The surface this binder covers is a mixed one. Lysines and an arginine give it a largely positive character, while tyrosine, phenylalanine, isoleucine, leucine and proline offer greasy places to rest a side chain. It belongs to a Dual OB-containing domain-containing protein from Gammaproteobacteria, and the chain used here may be only one domain of it. Everything below, structures and outcomes alike, comes from computer prediction; no binding was measured.

Target sequence: MPLITFIVLAKSIKHKKFCIAGKRFSNGTIGEWIRPVNATDSNSDALTYNDIEYSNNQRPELFHITSFSYLKKTPHEIQCENYSIDTSFYWRKSGVFNKLNINQLLDNPQNLWYNNFSSYNGENDRFPIALVKRPMQSLYFVNVCNLKIRVKRECIDFGNDLKRFRGFFTYNGINYGLIITDPKIYSAYGQQKEDTYDFGDCYITFSTAPHTDEYCYKFITAIIK

Starting binder, 93 residues: MTEEELLKKFDEMMDSDNFPDSVLSPDADDVKEKADELKENGSTTLKDGDGEFIAKVKQPFGNKEVEGFLVETDKGEEQVLFVFDNLLFRLKL

The two are predicted to dock like this:
Amino acid sequence: MPLITFIVLAKSIKHKKFCIAGKRFSNGTIGEWIRPVNATDSNSDALTYNDIEYSNNQRPELFHITSFSYLKKTPHEIQCENYSIDTSFYWRKSGVFNKLNINQLLDNPQNLWYNNFSSYNGENDRFPIALVKRPMQSLYFVNVCNLKIRVKRECIDFGNDLKRFRGFFTYNGINYGLIITDPKIYSAYGQQKEDTYDFGDCYITFSTAPHTDEYCYKFITAIIK
Amino acid sequence: MTEEELLKKFDEMMDSDNFPDSVLSPDADDVKEKADELKENGSTTLKDGDGEFIAKVKQPFGNKEVEGFLVETDKGEEQVLFVFDNLLFRLKL
Repeated sequence: MPLITFIVLAKSIKHKKFCIAGKRFSNGTIGEWIRPVNATDSNSDALTYNDIEYSNNQRPELFHITSFSYLKKTPHEIQCENYSIDTSFYWRKSGVFNKLNINQLLDNPQNLWYNNFSSYNGENDRFPIALVKRPMQSLYFVNVCNLKIRVKRECIDFGNDLKRFRGFFTYNGINYGLIITDPKIYSAYGQQKEDTYDFGDCYITFSTAPHTDEYCYKFITAIIK
Repeated sequence: MTEEELLKKFDEMMDSDNFPDSVLSPDADDVKEKADELKENGSTTLKDGDGEFIAKVKQPFGNKEVEGFLVETDKGEEQVLFVFDNLLFRLKL
């Protein structure tokens, strides 16, 4: 059975399902980005709670060195890293990556994808799907200085009381204001007043995904200090 | 409320746009400690934006995915706590 072993660098939750991603790890060598997906639902490639189970009701967390069985590489137009999992097999933990070596995991992109497209509440947080040149890497792990976290109820004018968490930072001379999907931020700031808070220097997993409005949106999916 | 109704509220919360507001703790060790206290002592101390409060278990519930507790706070409010994937959620009733 074909296996992939990777270091978990992102784990996000939406609708009781998971988006997990990380970098291939084989014989001590860090490789390309890996995005395991579930191909059984035509409406979603997200992983179920049962899909990602090790044994004994345990599941991947950031920096786990983990393995899964896969059926095939299933690149999407904007997510070239996708592998469809074989749901017949448990995932396996073989260790935990040593955070003292975190700089070995860094990417060095010139830009976070395509810029000069901002949503009303964000900054350089999306780009038209029509601009995508294939293949495109959909994930980056980057060191960020002086991250600020904005807590704000967005879309109040449209009758929605949606509290959103955005990270604001400058990378290679470009300002970004991206939605945060890391649950550690939800707990730390979810009960706080709407304001902008200094977070400081950190490592961030960035991801992008297409939306039905014909944009790809950029996300902060893991923040590591 | 029945167990079925409480589990339905978990699904509704997880599908809602207000899901991030429901997370009380994302720290796996803290979540385990609070869940153990709820199971072993019938109560735990939690914290939100208004400060600390005591949650006392009225009814445990759950399924293979979620562990839940219907609680009453020290101010007499009924709330529901959920443990899912090492996260602690709170829903006010």

In the starting model, helix 1 of the binder set Phe10, Asp11 and Met14 against the target's Lys16. Helix 2 placed Phe19 against Ile13 and Tyr186 of the target, and paired Asp21 with Arg153. The loop after it ran along the target's Pro183–Ser187 stretch. On the far side, binder residues Glu65, Phe84 and Asp85 gathered around the target's Lys11, Lys16, Phe18 and Tyr49. Each round mutated the parent sequence, meaning the best design so far.

The first round tried Asp21→Glu/Asp85→Met. If I had to sum up the pair in a word, it'd be "worse", as a prediction, so the parent sequence stayed. Glu21, in helix 2, kept the salt bridge with Arg153 and added one with Lys163. Met85, in a loop, still packed on Phe18 and Tyr49 and reached Arg59, but the salt bridge between Asp85 and Lys11 was gone. Losing that charge pair may have cost more than the new contacts returned, though the two changes came together.

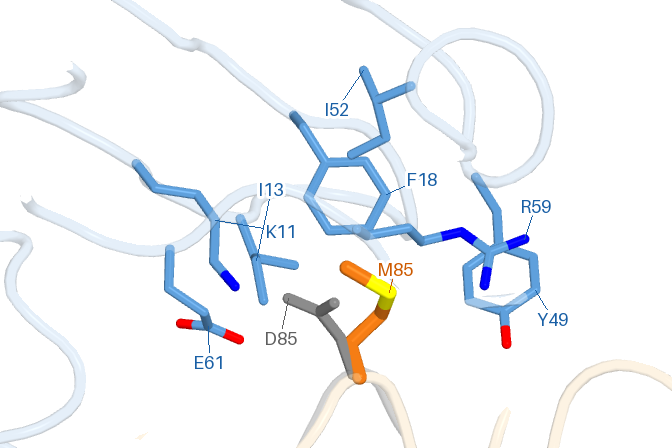
Close-up of Asp85→Met, with the old side chain in gray, the new one in orange, and target residues including Lys11, Phe18, Tyr49 and Arg59 in blue. Here and below, any dashes link polar atoms that lie close in one sampled model; the text follows the consensus of the predictions, so the two can differ.

Next came Asp15→Gly/Phe84→Ile. Per the model, this pair probably lowers affinity for the target by a wide margin, and it was dropped. Asp15, in helix 1, had hydrogen-bonded to His15, and Phe84, in strand 4, had packed on Lys16, Phe18 and Tyr49. The model gave no trustworthy placement of the mutant, so its new contacts can't be read. Loss of the aromatic ring may have contributed, but so may loss of the Asp15 side chain.

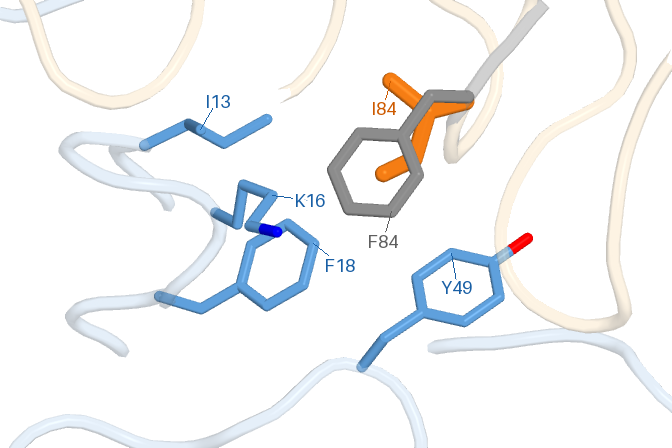
Close-up of Phe84→Ile beside the target's Ile13, Lys16, Phe18 and Tyr49.

The third round returned to strand 4 and added a strand 5 change: Phe84→Met/Leu87→Val. After these mutations, the binder was expected to show a large loss in affinity relative to the parent sequence, which was kept. Leu87 had packed on Pro183. Again the binding mode was too uncertain to compare contacts. Methionine is greasy but not aromatic, so the ring at 84 may matter; the Leu87 change leaves that unproven.

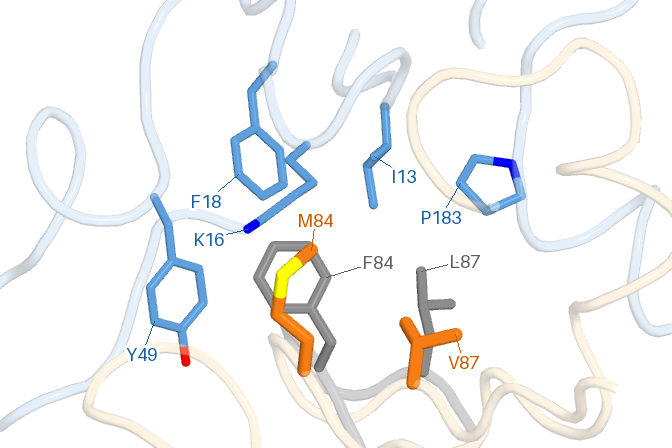
Close-up of Phe84→Met and Leu87→Val near the target's Ile13, Lys16, Phe18, Tyr49 and Pro183.

Asp21→Glu came back, now with a loop mutation, as Asp21→Glu/Pro26→Phe. If I had to sum it up in a word, it'd be "better", by prediction, and the double mutant became the parent sequence. Glu21 bridged both Arg153 and Lys163, and its backbone hydrogen-bonded to Gln191. Phe26 kept Pro26's packing on Lys184, and its backbone bonded to Ser187. An acid facing two basic residues is sound chemistry, but the round can't divide the credit between the two positions.

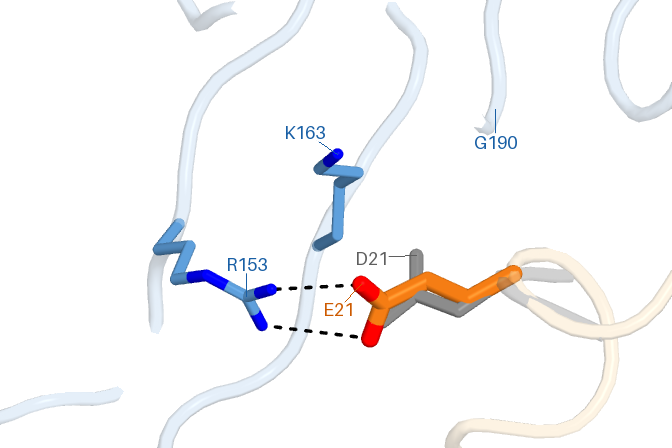
Close-up of Asp21→Glu with the target's Arg153, Lys163 and Gly190.

Arg90→Lys, in strand 5, was tried alone. Per the model, it probably does not alter affinity for the target, and the parent sequence stayed. Arg90 had hydrogen-bonded to Gln191; Lys90 made no steady contact. Elsewhere, the binder's Lys64 gained contacts with Tyr49, Glu53 and Asn57, while Leu24 and Asp48 lost their packing on Gln191. Gains and losses may roughly have cancelled.

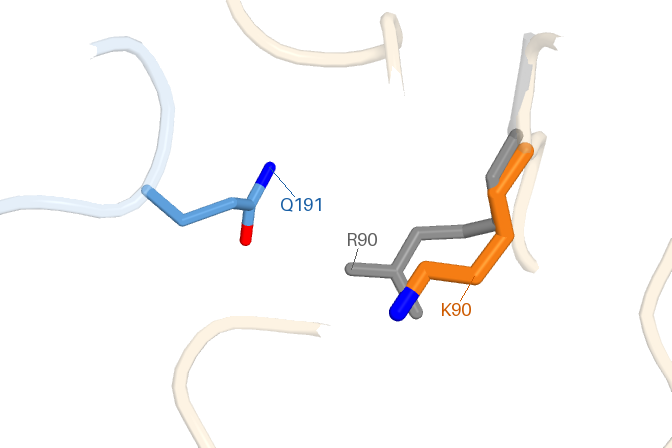
Close-up of Arg90→Lys near the target's Gln191.

Phe26→Ala was also a single mutation. After it, the binder was predicted to show a gain in affinity over the parent sequence, and it became the new parent. The large ring had packed on Lys184; the small methyl group packed on both Pro183 and Lys184. The backbone hydrogen bonds from residues 24 and 26 to Ser187 disappeared, while Asn86 regained one to Glu61. Bulk seems unnecessary in this part of the loop.

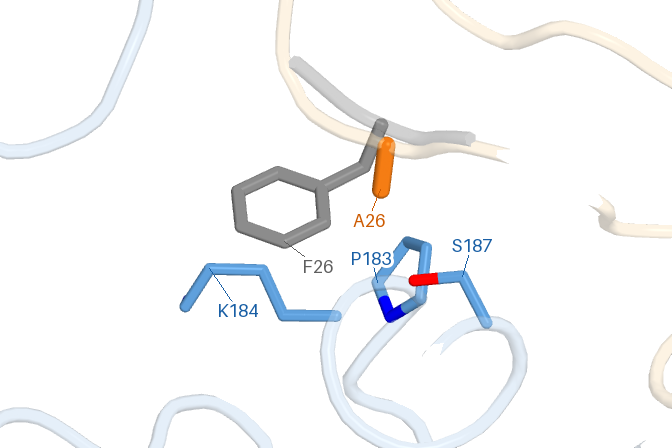
Close-up of Phe26→Ala with the target's Pro183, Lys184 and Ser187.

Asn18→Asp/Phe84→Trp followed. If I had to sum it up in a word, it'd be "neutral", as modelled, so the parent sequence held. Residue 18, in helix 2, lay at the edge of the interface in either form. Trp84 kept all of Phe84's contacts and added Ile13, but neighbors suffered: Glu65 lost its salt bridge with Lys16, and Leu87 its packing on Pro183. An aromatic ring was retained here, which may be why this pair avoided the heavy losses seen with Ile84 and Met84.

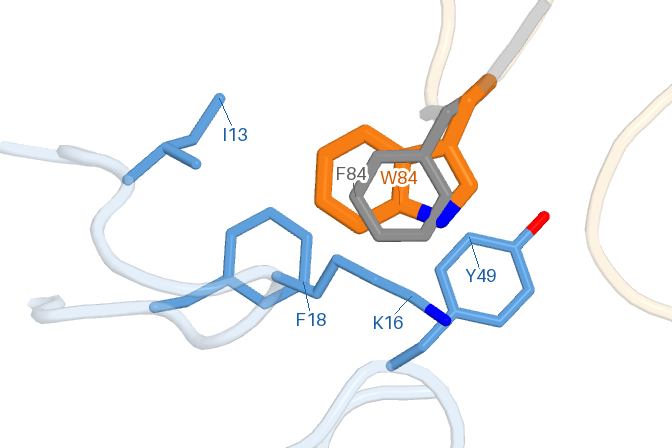
Close-up of Phe84→Trp against the target's Ile13, Lys16, Phe18 and Tyr49.

Asp85→Met was then tested by itself. Per the model, it probably lowers affinity for the target, and it was not carried forward. Met85 packed on Phe18, Tyr49, Ile52 and Arg59, more neighbors than Asp85 had touched, and it also removed a negative charge lying close to Glu61. Even so, the salt bridge with Lys11 was lost, and that is the likeliest reason for the result.

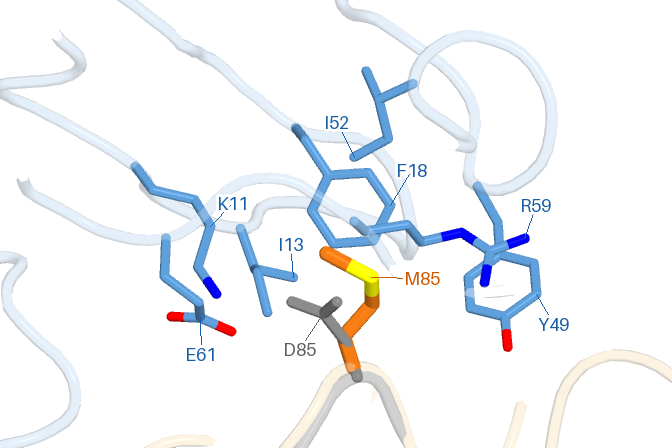
Close-up of Asp85→Met in the current parent, with target residues including Lys11, Phe18, Tyr49, Ile52 and Arg59.

Val23→Leu/Ala26→Tyr altered two loop positions. After these mutations, the binder was predicted to show a loss in affinity relative to the parent sequence, which stayed. Leu23 still packed on Tyr186 and Ser187. Tyr26 gave up Ala26's packing on Pro183 and Lys184 for a backbone hydrogen bond to Ser187. Packing on Gln191 by Leu24 and Asp48 also went. New hydrogen bonds did not make up the difference, and the pair doesn't show which mutation did the harm.

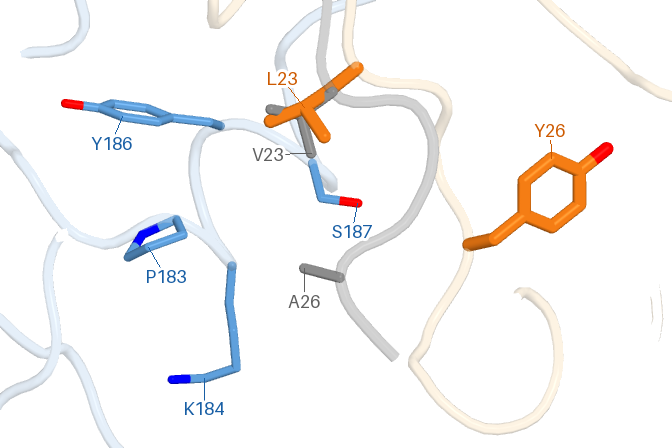
Close-up of Val23→Leu and Ala26→Tyr near the target's Pro183, Lys184, Tyr186 and Ser187.

Phe19→Tyr/Glu21→Asp changed two helix 2 residues. If I had to sum it up in a word, it'd be "neutral", again by prediction, with no change of parent. Tyr19 kept its packing on Tyr186, and its side chain hydrogen-bonded to the backbone of Ile13. Asp21 held on to Arg153 and Lys163. Both replacements preserved the character of the original, one aromatic and one acidic, which fits the small effect.

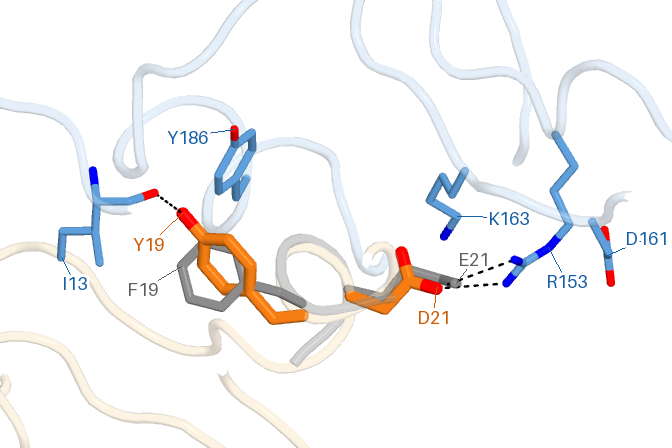
Close-up of Phe19→Tyr and Glu21→Asp among the target's Ile13, Arg153, Asp161, Lys163 and Tyr186.

Phe19→Trp/Ala26→Glu came next. Per the model, the pair probably lowers affinity for the target, and the parent sequence stayed. Trp19 packed on Ile13 as well as Tyr186, and Glu26 touched Pro183, Lys184 and Ser187. On paper both mutations added contact, so the contacts don't explain the loss.

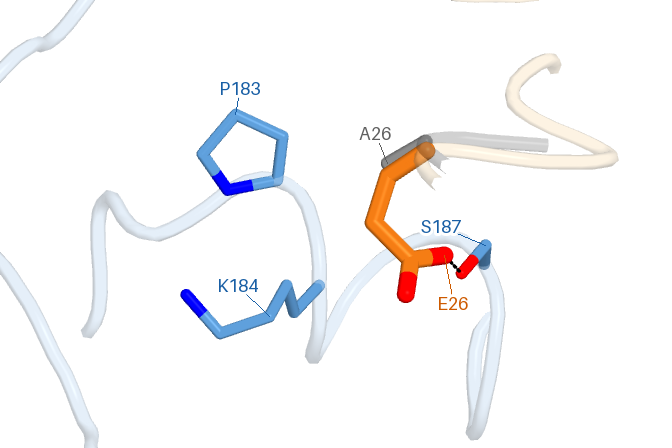
Close-up of Ala26→Glu with the target's Pro183, Lys184 and Ser187.

Phe10→Leu/Glu65→Ile touched two residues that met Lys16. After these mutations, the binder was expected to show a large loss in affinity relative to the parent sequence, so neither was kept. Leu10 no longer made steady contact, and Ile65 still packed on Tyr49 but could not form Glu65's salt bridge. Together they stripped away much of the hold on Lys16, a plausible cause, with the shares unknown.

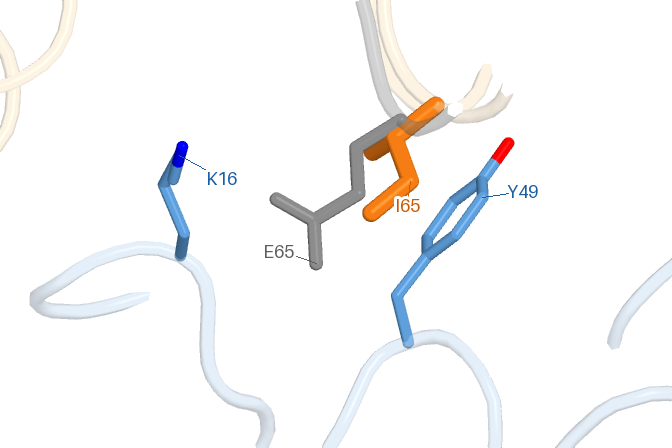
Close-up of Glu65→Ile with the target's Lys16 and Tyr49.

Glu21→Asp/Glu65→Arg put a positive charge at 65. If I had to sum it up in a word, it'd be "worse", in the model's estimate, and the parent sequence remained. Asp21 kept its salt bridge with Arg153. Arg65 packed on Tyr49 but sat near Lys16, like charge facing like. That repulsion is the more likely problem, since Glu21→Asp had also been part of a neutral pair.

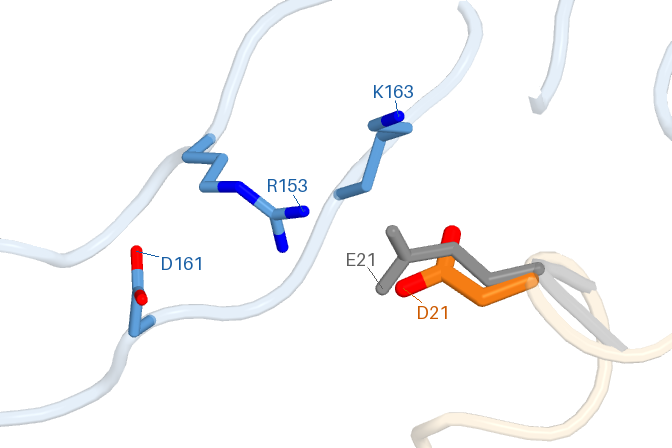
Close-up of Glu21→Asp with the target's Arg153, Asp161 and Lys163.

Phe19→Trp returned with a different partner, as Phe19→Trp/Lys92→Ile. Per the model, this pair probably boosts affinity for the target, and it became the parent sequence. Trp19 packed on Ile13 and Tyr186, where Phe19 had lately held only Tyr186. The wider aromatic surface may have helped. Residue 92, in strand 5, made no steady target contact before or after, so any contribution from it is unexplained.

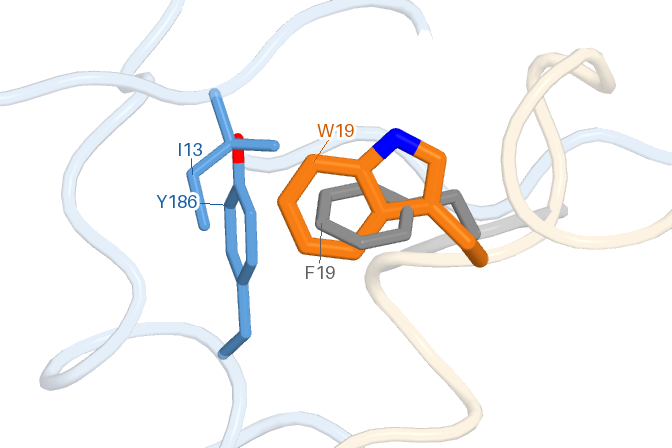
Close-up of Phe19→Trp against the target's Ile13 and Tyr186.

Thr2→Ser was a single mutation near the start of the chain. After it, the binder was predicted to show parity in affinity with the parent sequence, which was retained. Neither side chain steadily touched the target, and the two are chemically alike, so little change is unsurprising.

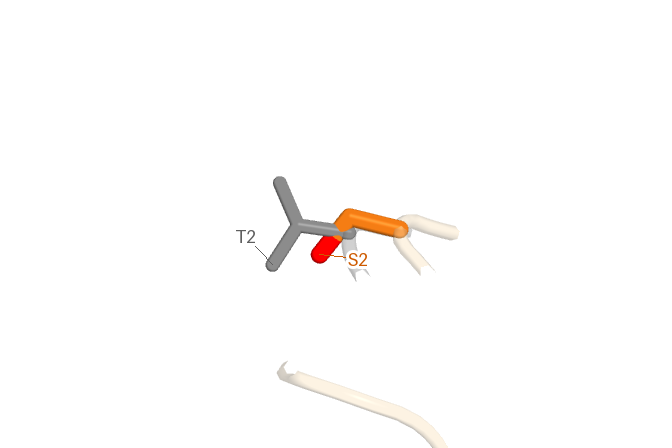
Close-up of Thr2→Ser, with no target residue near enough to be drawn.

Trp19→Val/Lys64→Trp moved an aromatic from helix 2 to a loop. If I had to sum it up in a word, it'd be "worse", as predicted, and the parent sequence stayed. Val19 lost both Ile13 and Tyr186, while Trp64 gained packing on Tyr49 and Asn50. The new contacts apparently did not repay the lost ones.

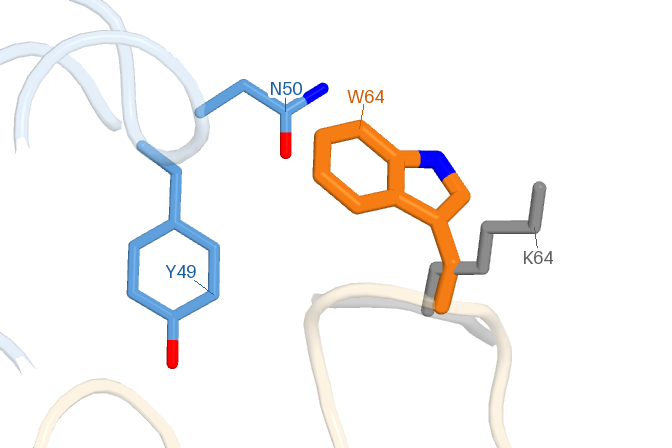
Close-up of Lys64→Trp with the target's Tyr49 and Asn50.

The best design overall was therefore the Phe19→Trp/Lys92→Ile parent, which also carried Asp21→Glu and Ala26 in place of the original Pro26. It was predicted to be far better than the starting binder.

Final binder: MTEEELLKKFDEMMDSDNWPESVLSADADDVKEKADELKENGSTTLKDGDGEFIAKVKQPFGNKEVEGFLVETDKGEEQVLFVFDNLLFRLIL

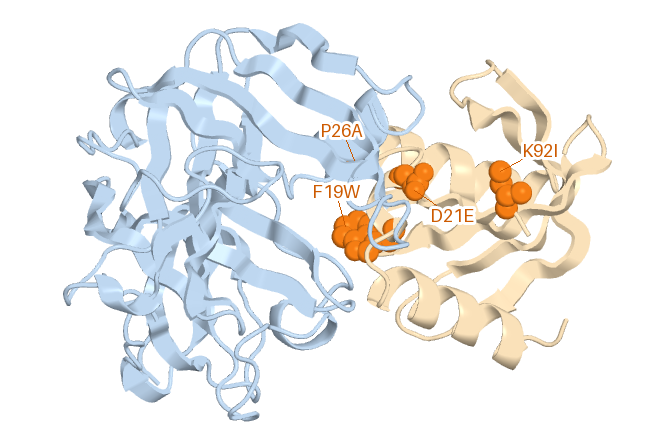
The whole final complex, with the target in pale blue, the binder in pale orange, and the side chains that differ from the start as orange spheres.

What, then, do the predictions favor against this target? First, acids opposite its basic residues. Asp85 facing Lys11 has the clearest support, because replacing it alone was predicted to hurt. Glu65 facing Lys16 looks valuable too, though both of its replacements came with partners. At 21, either acid can meet Arg153 and Lys163, and the choice between them seems to matter little.

Second, aromatics in two places. Position 84 appears to want a ring against Lys16, Phe18 and Tyr49: Phe and Trp held up, while pairs containing Ile or Met fell far. Position 19 suits Phe, Tyr or Trp beside Ile13 and Tyr186, with Trp in the best design and Val in a losing pair. Phe10, on Lys16, is probably worth keeping, but was never tested alone.

Third, a small residue at 26, where Ala was favored over Phe in a direct comparison. Position 90 tolerated Lys, and position 2 tolerated Ser. The things to avoid are trading a salt bridge for greasy contact at 85, placing positive charge near Lys16, and assuming that more contacts must mean tighter predicted binding.